Side-chain replacements in a nanobody directed at a carboxymuconolactone decarboxylase-like protein

The target is a carboxymuconolactone decarboxylase-like domain-containing protein from Natronolimnobius sp. AArcel1.

Target sequence: MNTELWTETGLTSQESECVILAIARAMDFDYQWHDHVIAARERAGLSRDTILAISREETDAIDEPNRSLVEYAFEFVETAGNISEKTHERIASEYSDNTIAGLAILAGYYVSMVHILRVLDIRLEEEFVGWELENYNS

Starting nanobody, numbered sequentially along the chain: EVQLVESGGGQVETGGSLRLSCQASGSLSDLDEVAWFRQRPGKEREFVATIIRVEGRITYGSSVKGRFTISRDNAKSTVYLQMNSLKPEDTAVYYCYADNPYSYSWGQGTQVTVSS

Backbone model:
């Protein structure tokens, strides 16, 4: 089920990692940030500058379409999915309805994972990469 | 685990064209995304272009948009990068990348050198 959902979103790996990192940052969840910094850098090729901009919530420093996705993800967390018309219109200008649905499902999935992993007290077993990549040299 | 082999790199003059190929070991229909990245001298690897299986959506990096075209040939399990109007700044090792839900792979890279 989840595997088929991920393959049907229509987002690139970089776009997906931007959303995931923004959610982890907005919810201050180090486990998800850590794992997805590694995935973003080593799998998706997302730049360090973009990751730092997400961490600092400096979205003006992020190129489109990733900027709009990060802003969507921050708003998704802050409003519990009550996405403003302005934010929806920015996303809809870039993405099909099918991809917008996939984006919402991806964001909801990663919010739920933060809650679940916190309830289960799942902790990092290695040094945290750092919110500004202090402990990560890739 | 998919294997990726790049080819088509070489030396070309400014303004010239090259076509890179990335041949995958299996069907492209088993891959969610196939992309090109490049690493310019002294720089980190950067995104160039991608094609996504879902909807066939194509995305380009801002520095190559309008000059480069990604395409695929499912029968040959190959993804292409047509590079036109090449500039010295396009000199880099070009890497093919592909993934699915279970794995991802990088090719070994092919050198492109654009002389002035």
């Amino acid at each position: 089920m989840n595997t088929e959902l991920w393959t049907e979103t229509g987002l690139t790996s970089q776009e997906s990692e931007c959303v995931i990192l923004a959610i982890a940052r907005a919810m201050d969840f180090d486990y998800q940030w850590h794992d997805h910094v590694i995935a973003a850098r080593e799998r998706a090729g997302l730049s360090r500058d973009t990751i730092l901009a997400i961490s600092r919530e400096e979205t003006d420093a992020i190129d489109e379409p990733n900027r709009s996705l990060v802003e969507y993800a921050f708003e998704f967390v802050e409003t519990a999915g009550n996405i403003s018309e302005k934010t929806h219109e920015r996303i809809a200008s870039e993405y099909s309805d099918n991809t917008i649905a996939g984006l919402a499902i991806l964001a909801g999935y990663y919010v739920s994972m933060v809650h679940i992993l916190r309830v289960l007290d799942i902790r990092l077993e290695e040094e945290f990469v750092g919110w500004e990549l202090e402990n990560y040299n890739s | 685990e998919v294997q990726l082999v790049e080819s088509g790199g070489g030396q070309v003059e400014t303004g010239g064209s090259l076509r890179l190929s990335c041949q995958a070991s299996g069907s492209l229909s088993d891959l969610d995304e196939v992309a090109w990245f490049r690493q310019r001298p002294g720089k980190e690897r950067e995104f160039v272009a991608t094609i996504i299986r879902v909807e066939g959506r194509i995305t380009y990096g801002s520095s190559v948009k309008g000059r480069f075209t990604i395409s695929r040939d499912n029968a040959k399990s190959t993804v292409y990068l047509q590079m036109n109007s090449l500039k010295p700044e396009d000199t880099a090792v070009y890497y093919c990348y592909a993934d699915n839900p279970y794995s991802y792979s990088w090719g070994q890279g092919t050198q492109v050198t654009v002389s002035s």

All structures and binding outcomes described here are computed predictions, not measurements.

The first variant changes nanobody Glu55 to Val in CDR2 and Tyr97 to Pro in CDR3. Glu55 hydrogen-bonds to target Ser96, while Tyr97 lies against target Arg43 and hydrogen-bonds to it. The variant is expected to be a weaker binder than the starting design, which remains the current lead. No reliable binding position emerges. Neither new side chain can form hydrogen bonds, and proline may also distort the base of CDR3.

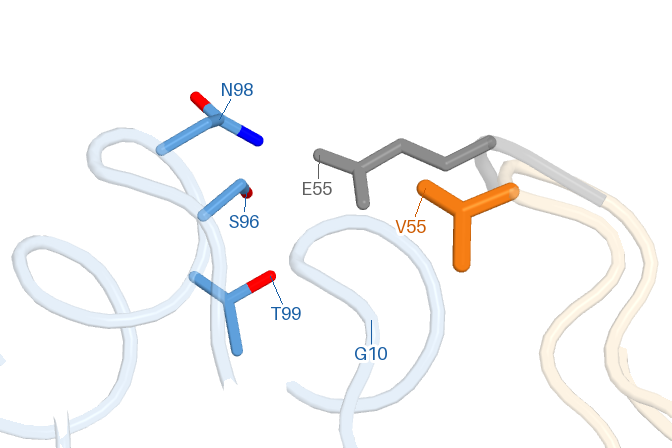
Glu55 to Val near target Ser96, Asn98 and Thr99, with the old side chain gray, the new one orange and target residues blue. These views use one predicted model apiece and draw its polar contacts as dashes; the description keeps to bonds found in a majority of the models.

Three CDR2 replacements come next: Val54 to Pro, Arg57 to Ile and Thr59 to Val. Val54 rests on target Glu8 and Gly10, and Thr59 has no steady partner. Arg57 forms a salt bridge with target Glu15, hydrogen-bonds to the Gly10 backbone and lies against Tyr95. The combination is predicted to be severely damaging and is discarded. The complex cannot be modelled with confidence. Losing the arginine's polar bonds is a plausible cause, although proline could also reshape the loop.

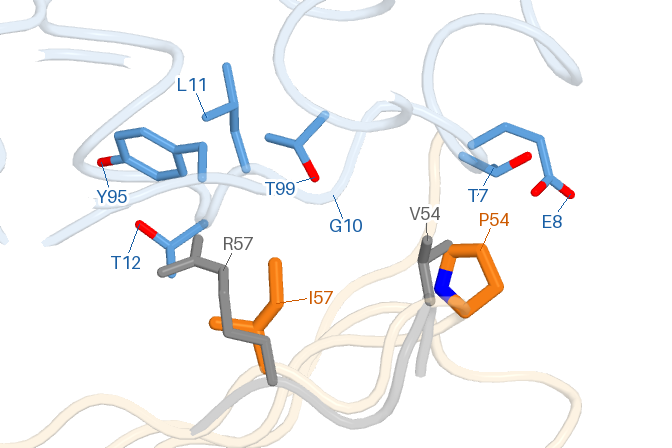
Arg57 to Ile and Val54 to Pro, laid onto the earlier pose near target Glu8, Gly10 and Tyr95.

Another variant combines Arg53 to Gly in CDR2 with Pro101 to Arg in CDR3. Arg53 only grazes target Glu8, and Pro101 sits against target Thr7. A much weaker binder is expected, so the starting design stays. The binding position is again uncertain. Adding a glycine and removing a proline may loosen both loops.

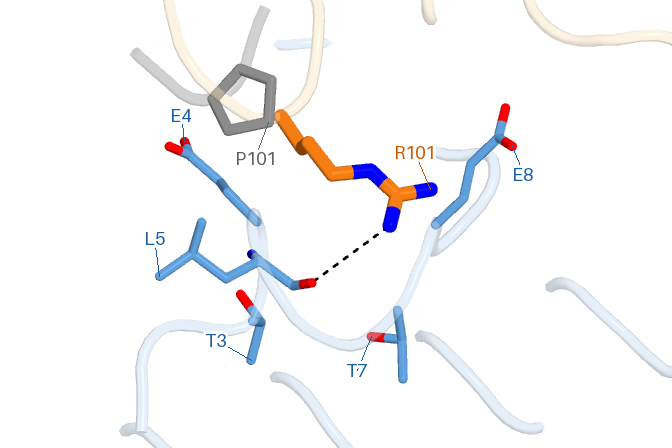
Pro101 to Arg near target Thr3, Glu4 and Thr7.

Asp32 to Asn in CDR1 is then tested with Ile52 to Thr in CDR2 and Tyr104 to Phe in CDR3. The original residues contact, respectively, target Thr7, the Gly10 to Thr12 stretch and Arg43. The set is predicted to be advantageous and becomes the current lead. Asn32 and Phe104 keep the same partners, Thr52 only brushes target Gly10 and Thr12, and framework Phe37 loses target Ala44. These contacts do not explain the gain, though removing a negative charge may suit an acidic target.

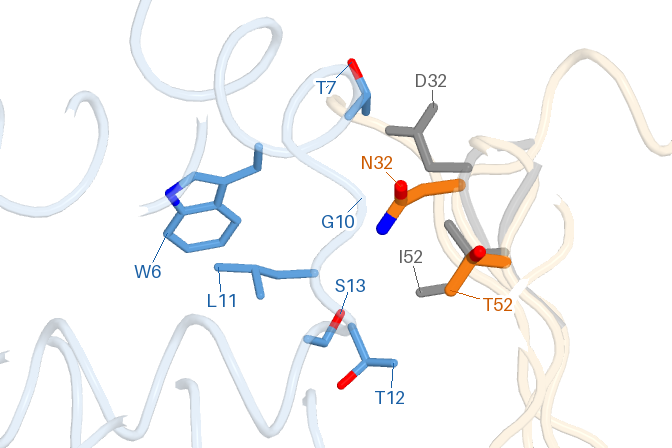
Ile52 to Thr and Asp32 to Asn near target Thr7, Gly10 and Thr12.

The next variant carries Thr52 to His, Arg53 to Tyr and Glu55 to Leu. In the current lead, Thr52 touches the target lightly, Arg53 bonds to target Glu8 and the Thr7 backbone, and Glu55 hydrogen-bonds to target Ser96 and Thr99. The prediction is a far weaker binder, and none of the three is kept. No dependable pose is found, perhaps because two charged bonding groups disappear while position 52 grows bulkier.

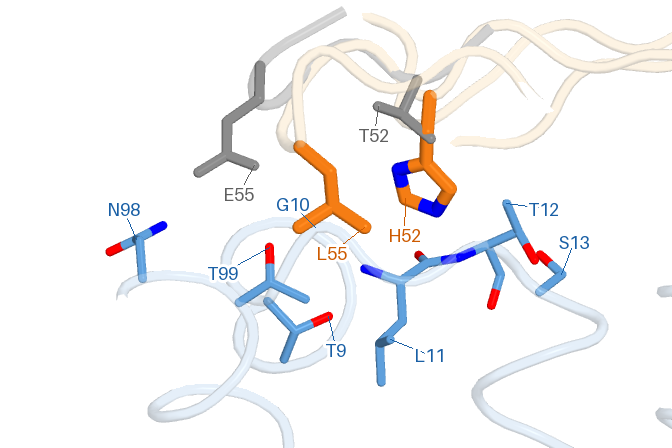
Glu55 to Leu and Thr52 to His, laid onto the earlier pose near target Gly10, Thr12 and Thr99.

Glu33 to Thr in CDR1 is paired with Ser103 to Asp in CDR3. Glu33 lies on target Thr12 and hydrogen-bonds to both the backbone and side chain of Ser13, whereas Ser103 just reaches target Arg43. The pair is predicted to be damaging and is dropped. Thr33 still meets Thr12 but loses both bonds, probably because it is too short. Asp103 forms no salt bridge with Arg43 to compensate.

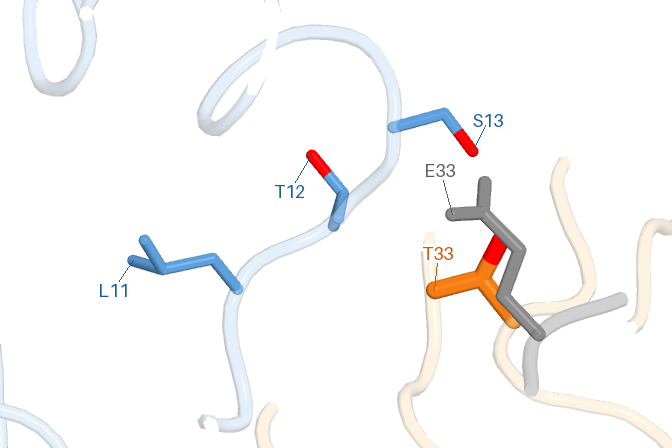
Glu33 to Thr near target Leu11, Thr12 and Ser13.

Glu55 to Gly is combined with Asn100 to Arg. Glu55 bonds to target Ser96 and Thr99, and Asn100, in CDR3, uses its backbone to bond to target Arg43. This variant is expected to be a weaker binder and is not retained. Arg100 preserves the backbone bond, but Gly55 has no lasting contact. The lost bonds may account for the decline, as may a positive charge placed near Arg43.

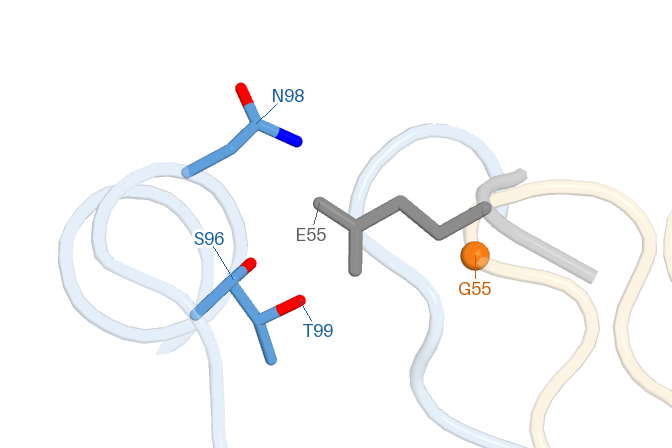
Glu55 to Gly near target Ser96, Asn98 and Thr99.

The following variant changes Asn32 to His and Pro101 to His, where both old residues rest on target Thr7. The replacements are predicted to be tolerated, with no clear gain, and the current lead stands. His32 hydrogen-bonds to the backbone of target Leu11, and His101 keeps the Thr7 contact. Proline is therefore apparently not essential at position 101.

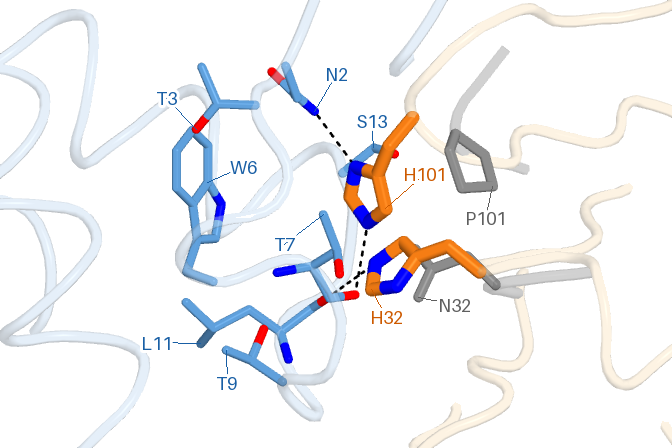
Pro101 to His and Asn32 to His near target Thr3, Thr7 and Leu11.

Within CDR3, Asp99 to Glu accompanies Tyr102 to Arg. Asp99 hydrogen-bonds to target Ser13, and Tyr102 to target Glu4. The expected result is a weaker binder, which is set aside. Glu99 maintains its bond, but Arg102 hardly reaches Glu4 despite the opposite charge, and nanobody Tyr97 loses its bond to the target Arg43 backbone. The longer side chains may shift the loop's fit.

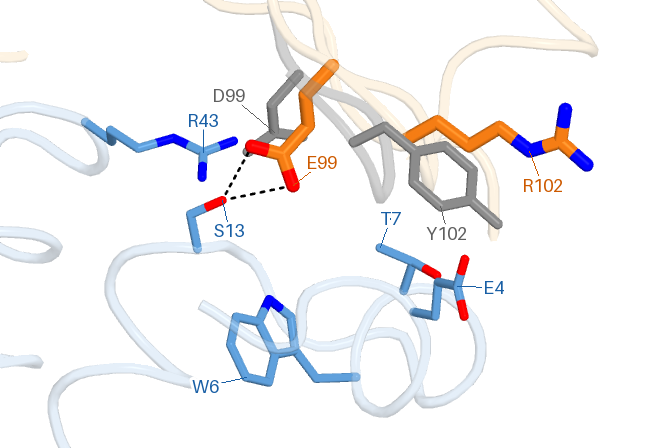
Asp99 to Glu and Tyr102 to Arg near target Glu4, Ser13 and Arg43.

Asn32 to Lys and Ser103 to Leu replace one residue that contacts target Thr7 and another that skims target Arg43. Predicted binding is essentially unchanged, and neither is adopted. Lys32 lightly touches target Leu11, Ser13 and Ser16, while Leu103 remains at the edge of Arg43. Both positions seem peripheral enough to accept quite different chemistry.

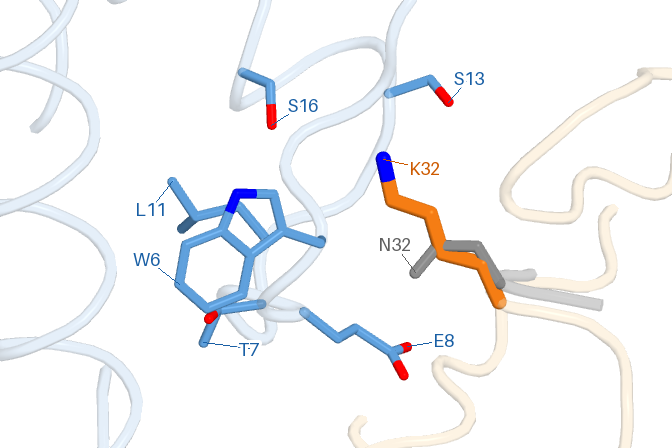
Asn32 to Lys near target Thr7, Leu11, Ser13 and Ser16.

Tyr97 to Asn and Phe104 to Leu remove two rings that lie against target Arg43, the tyrosine also bonding to its backbone. The pair is predicted to be tolerated but does not displace the current lead. Asn97 has no steady partner, and Leu104 barely reaches Arg43. Gains elsewhere, including a salt bridge from nanobody Arg57 to target Glu94, may offset the losses.

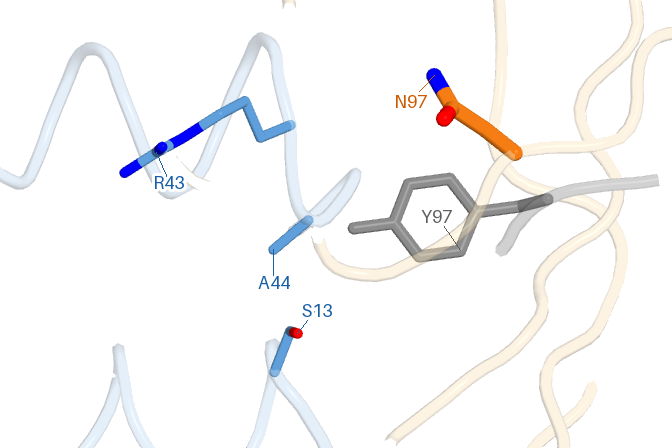
Tyr97 to Asn near target Ser13, Arg43 and Ala44.

Glu55 to Met is next tried with Pro101 to Leu, at the contacts with target Ser96 and Thr99 and with target Thr7, respectively. These replacements are predicted to be highly damaging and are rejected. The nanobody has no convincing placement. Like valine and leucine before it, methionine at 55 offers little to the target's hydroxyl groups, although Leu101 may share the blame.

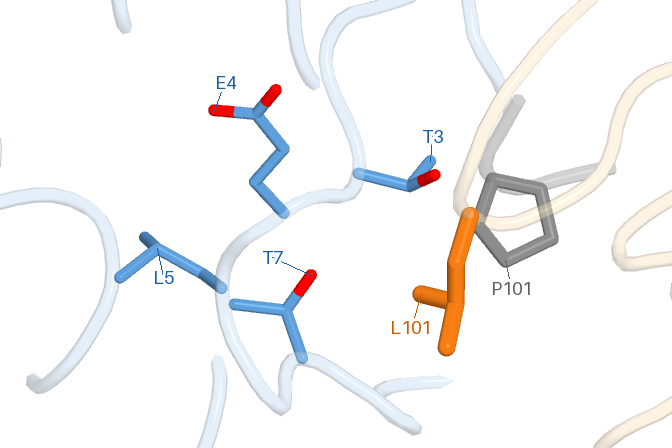
Pro101 to Leu near target Thr3, Glu4 and Thr7.

Asn100 to Ile and Phe104 to Leu both concern target Arg43, which bonds to the Asn100 backbone and contacts the Phe104 ring. The variant is expected to be a weaker binder, leaving the current lead in place. Leu104 stays against Arg43, but Ile100 loses the bond. Since Leu104 was tolerated in another pairing, the likelier cause is branched isoleucine disturbing the backbone.

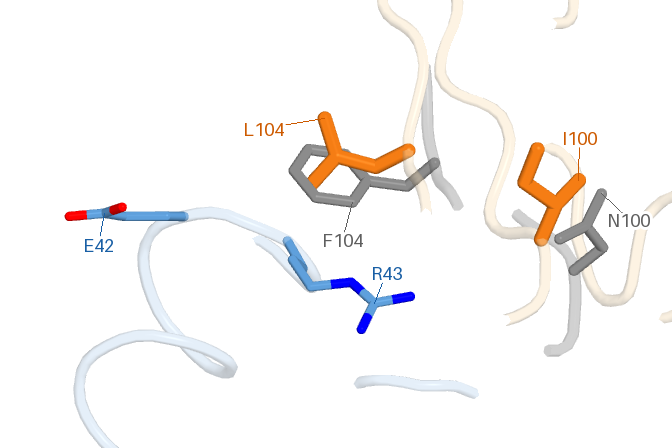
Phe104 to Leu and Asn100 to Ile near target Glu42 and Arg43.

Asp99 to Phe is joined by Phe104 to Tyr, which restores the starting residue. Asp99 bonds to target Ser13, and Phe104 lies on target Arg43. A stronger binder is expected, and it becomes the current lead. Phe99 fits against target Trp6, Ser13 and Arg43, while Tyr104 contacts Glu42 as well as Arg43. Nanobody Tyr97 now bonds to Ser13, and Asn32 to the target Thr7 backbone. A ring at 99 plausibly fills space that an acid cannot, though the two replacements are not tested separately.

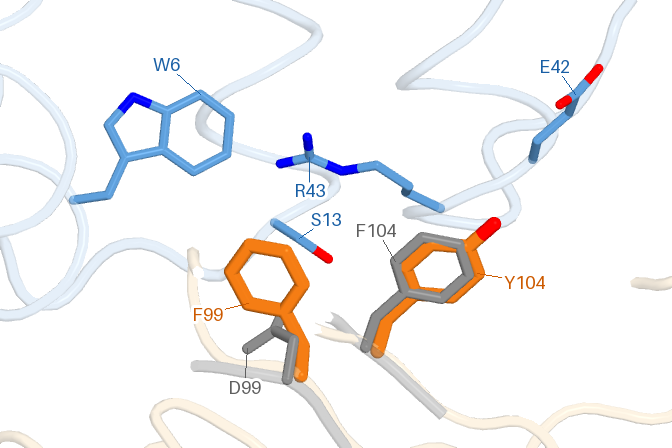
Asp99 to Phe and Phe104 to Tyr near target Trp6, Ser13, Glu42 and Arg43.

In CDR1, Ser29 to Asp is made together with Glu33 to Gln. Ser29 has no regular partner, while Glu33 contacts target Thr12 and Ser13 and bonds twice to the latter. The pair is predicted to be advantageous and is carried forward. Asp29 also has no steady contact. Gln33 keeps Thr12 and the Ser13 backbone bond, but exchanges the side-chain bond for one to target Gln14. An amide of the same reach can donate as well as accept hydrogen bonds, which may suit this polar patch.

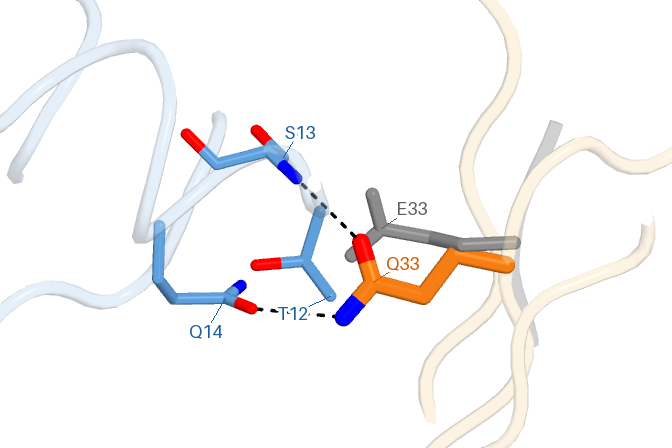
Glu33 to Gln near target Thr12, Ser13 and Gln14.

Gln33 to Glu is then combined with Glu55 to Asp. Gln33 bonds to target Gln14 and the Ser13 backbone, and Glu55 now bonds only to target Ser96. This variant is expected to be a weaker binder and is not kept. Glu33 resumes its earlier contacts at the expense of Gln14, Asp55 bonds to target Ser96 and Thr99, and framework Glu44 loses its packing against target Arg48. The result fits a preference for glutamine at 33, but the shorter acid at 55 may contribute.

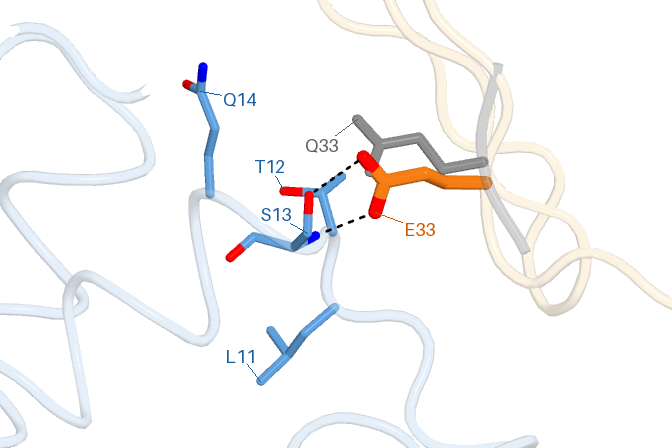
Gln33 to Glu near target Thr12, Ser13 and Gln14.

The best design overall carries Ser29 to Asp, Asp32 to Asn, Glu33 to Gln, Ile52 to Thr and Asp99 to Phe. It has a confidently modelled interface and is expected to be a much stronger binder than the starting nanobody.

Final sequence: EVQLVESGGGQVETGGSLRLSCQASGSLDDLNQVAWFRQRPGKEREFVATITRVEGRITYGSSVKGRFTISRDNAKSTVYLQMNSLKPEDTAVYYCYAFNPYSYSWGQGTQVTVSS

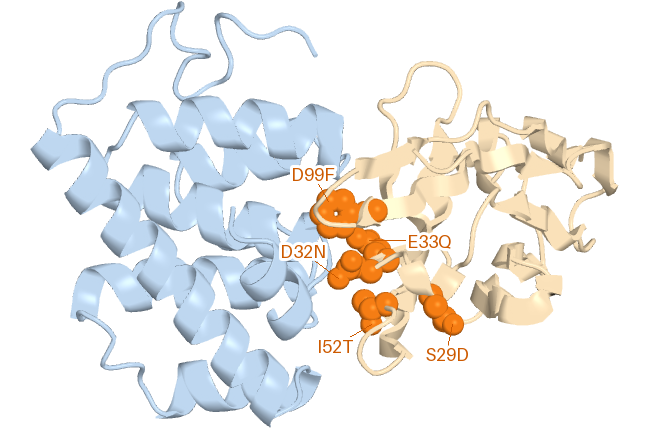
The final complex, with the target pale blue, the nanobody pale orange and side chains that differ from the start as orange spheres.

For this target, the predictions favor a long, neutral hydrogen-bonding side chain at nanobody position 33, facing target Thr12 to Gln14, and an aromatic ring at 99, against target Trp6, Ser13 and Arg43. Tyr97 and Tyr104 also cover Arg43, although smaller residues there are tolerated in one earlier variant. The favored design retains Arg57 opposite target Glu15, Glu55 opposite Ser96, Tyr102 on Thr3 and framework Glu44 opposite Arg41. Position 32 accepts several polar side chains. The predictions disfavor hydrophobic residues or glycine at 55, threonine at 33, prolines at 54 and 97, and arginine, leucine or isoleucine where tried at 100 to 102. Because every variant combines replacements, each of these preferences remains an inference.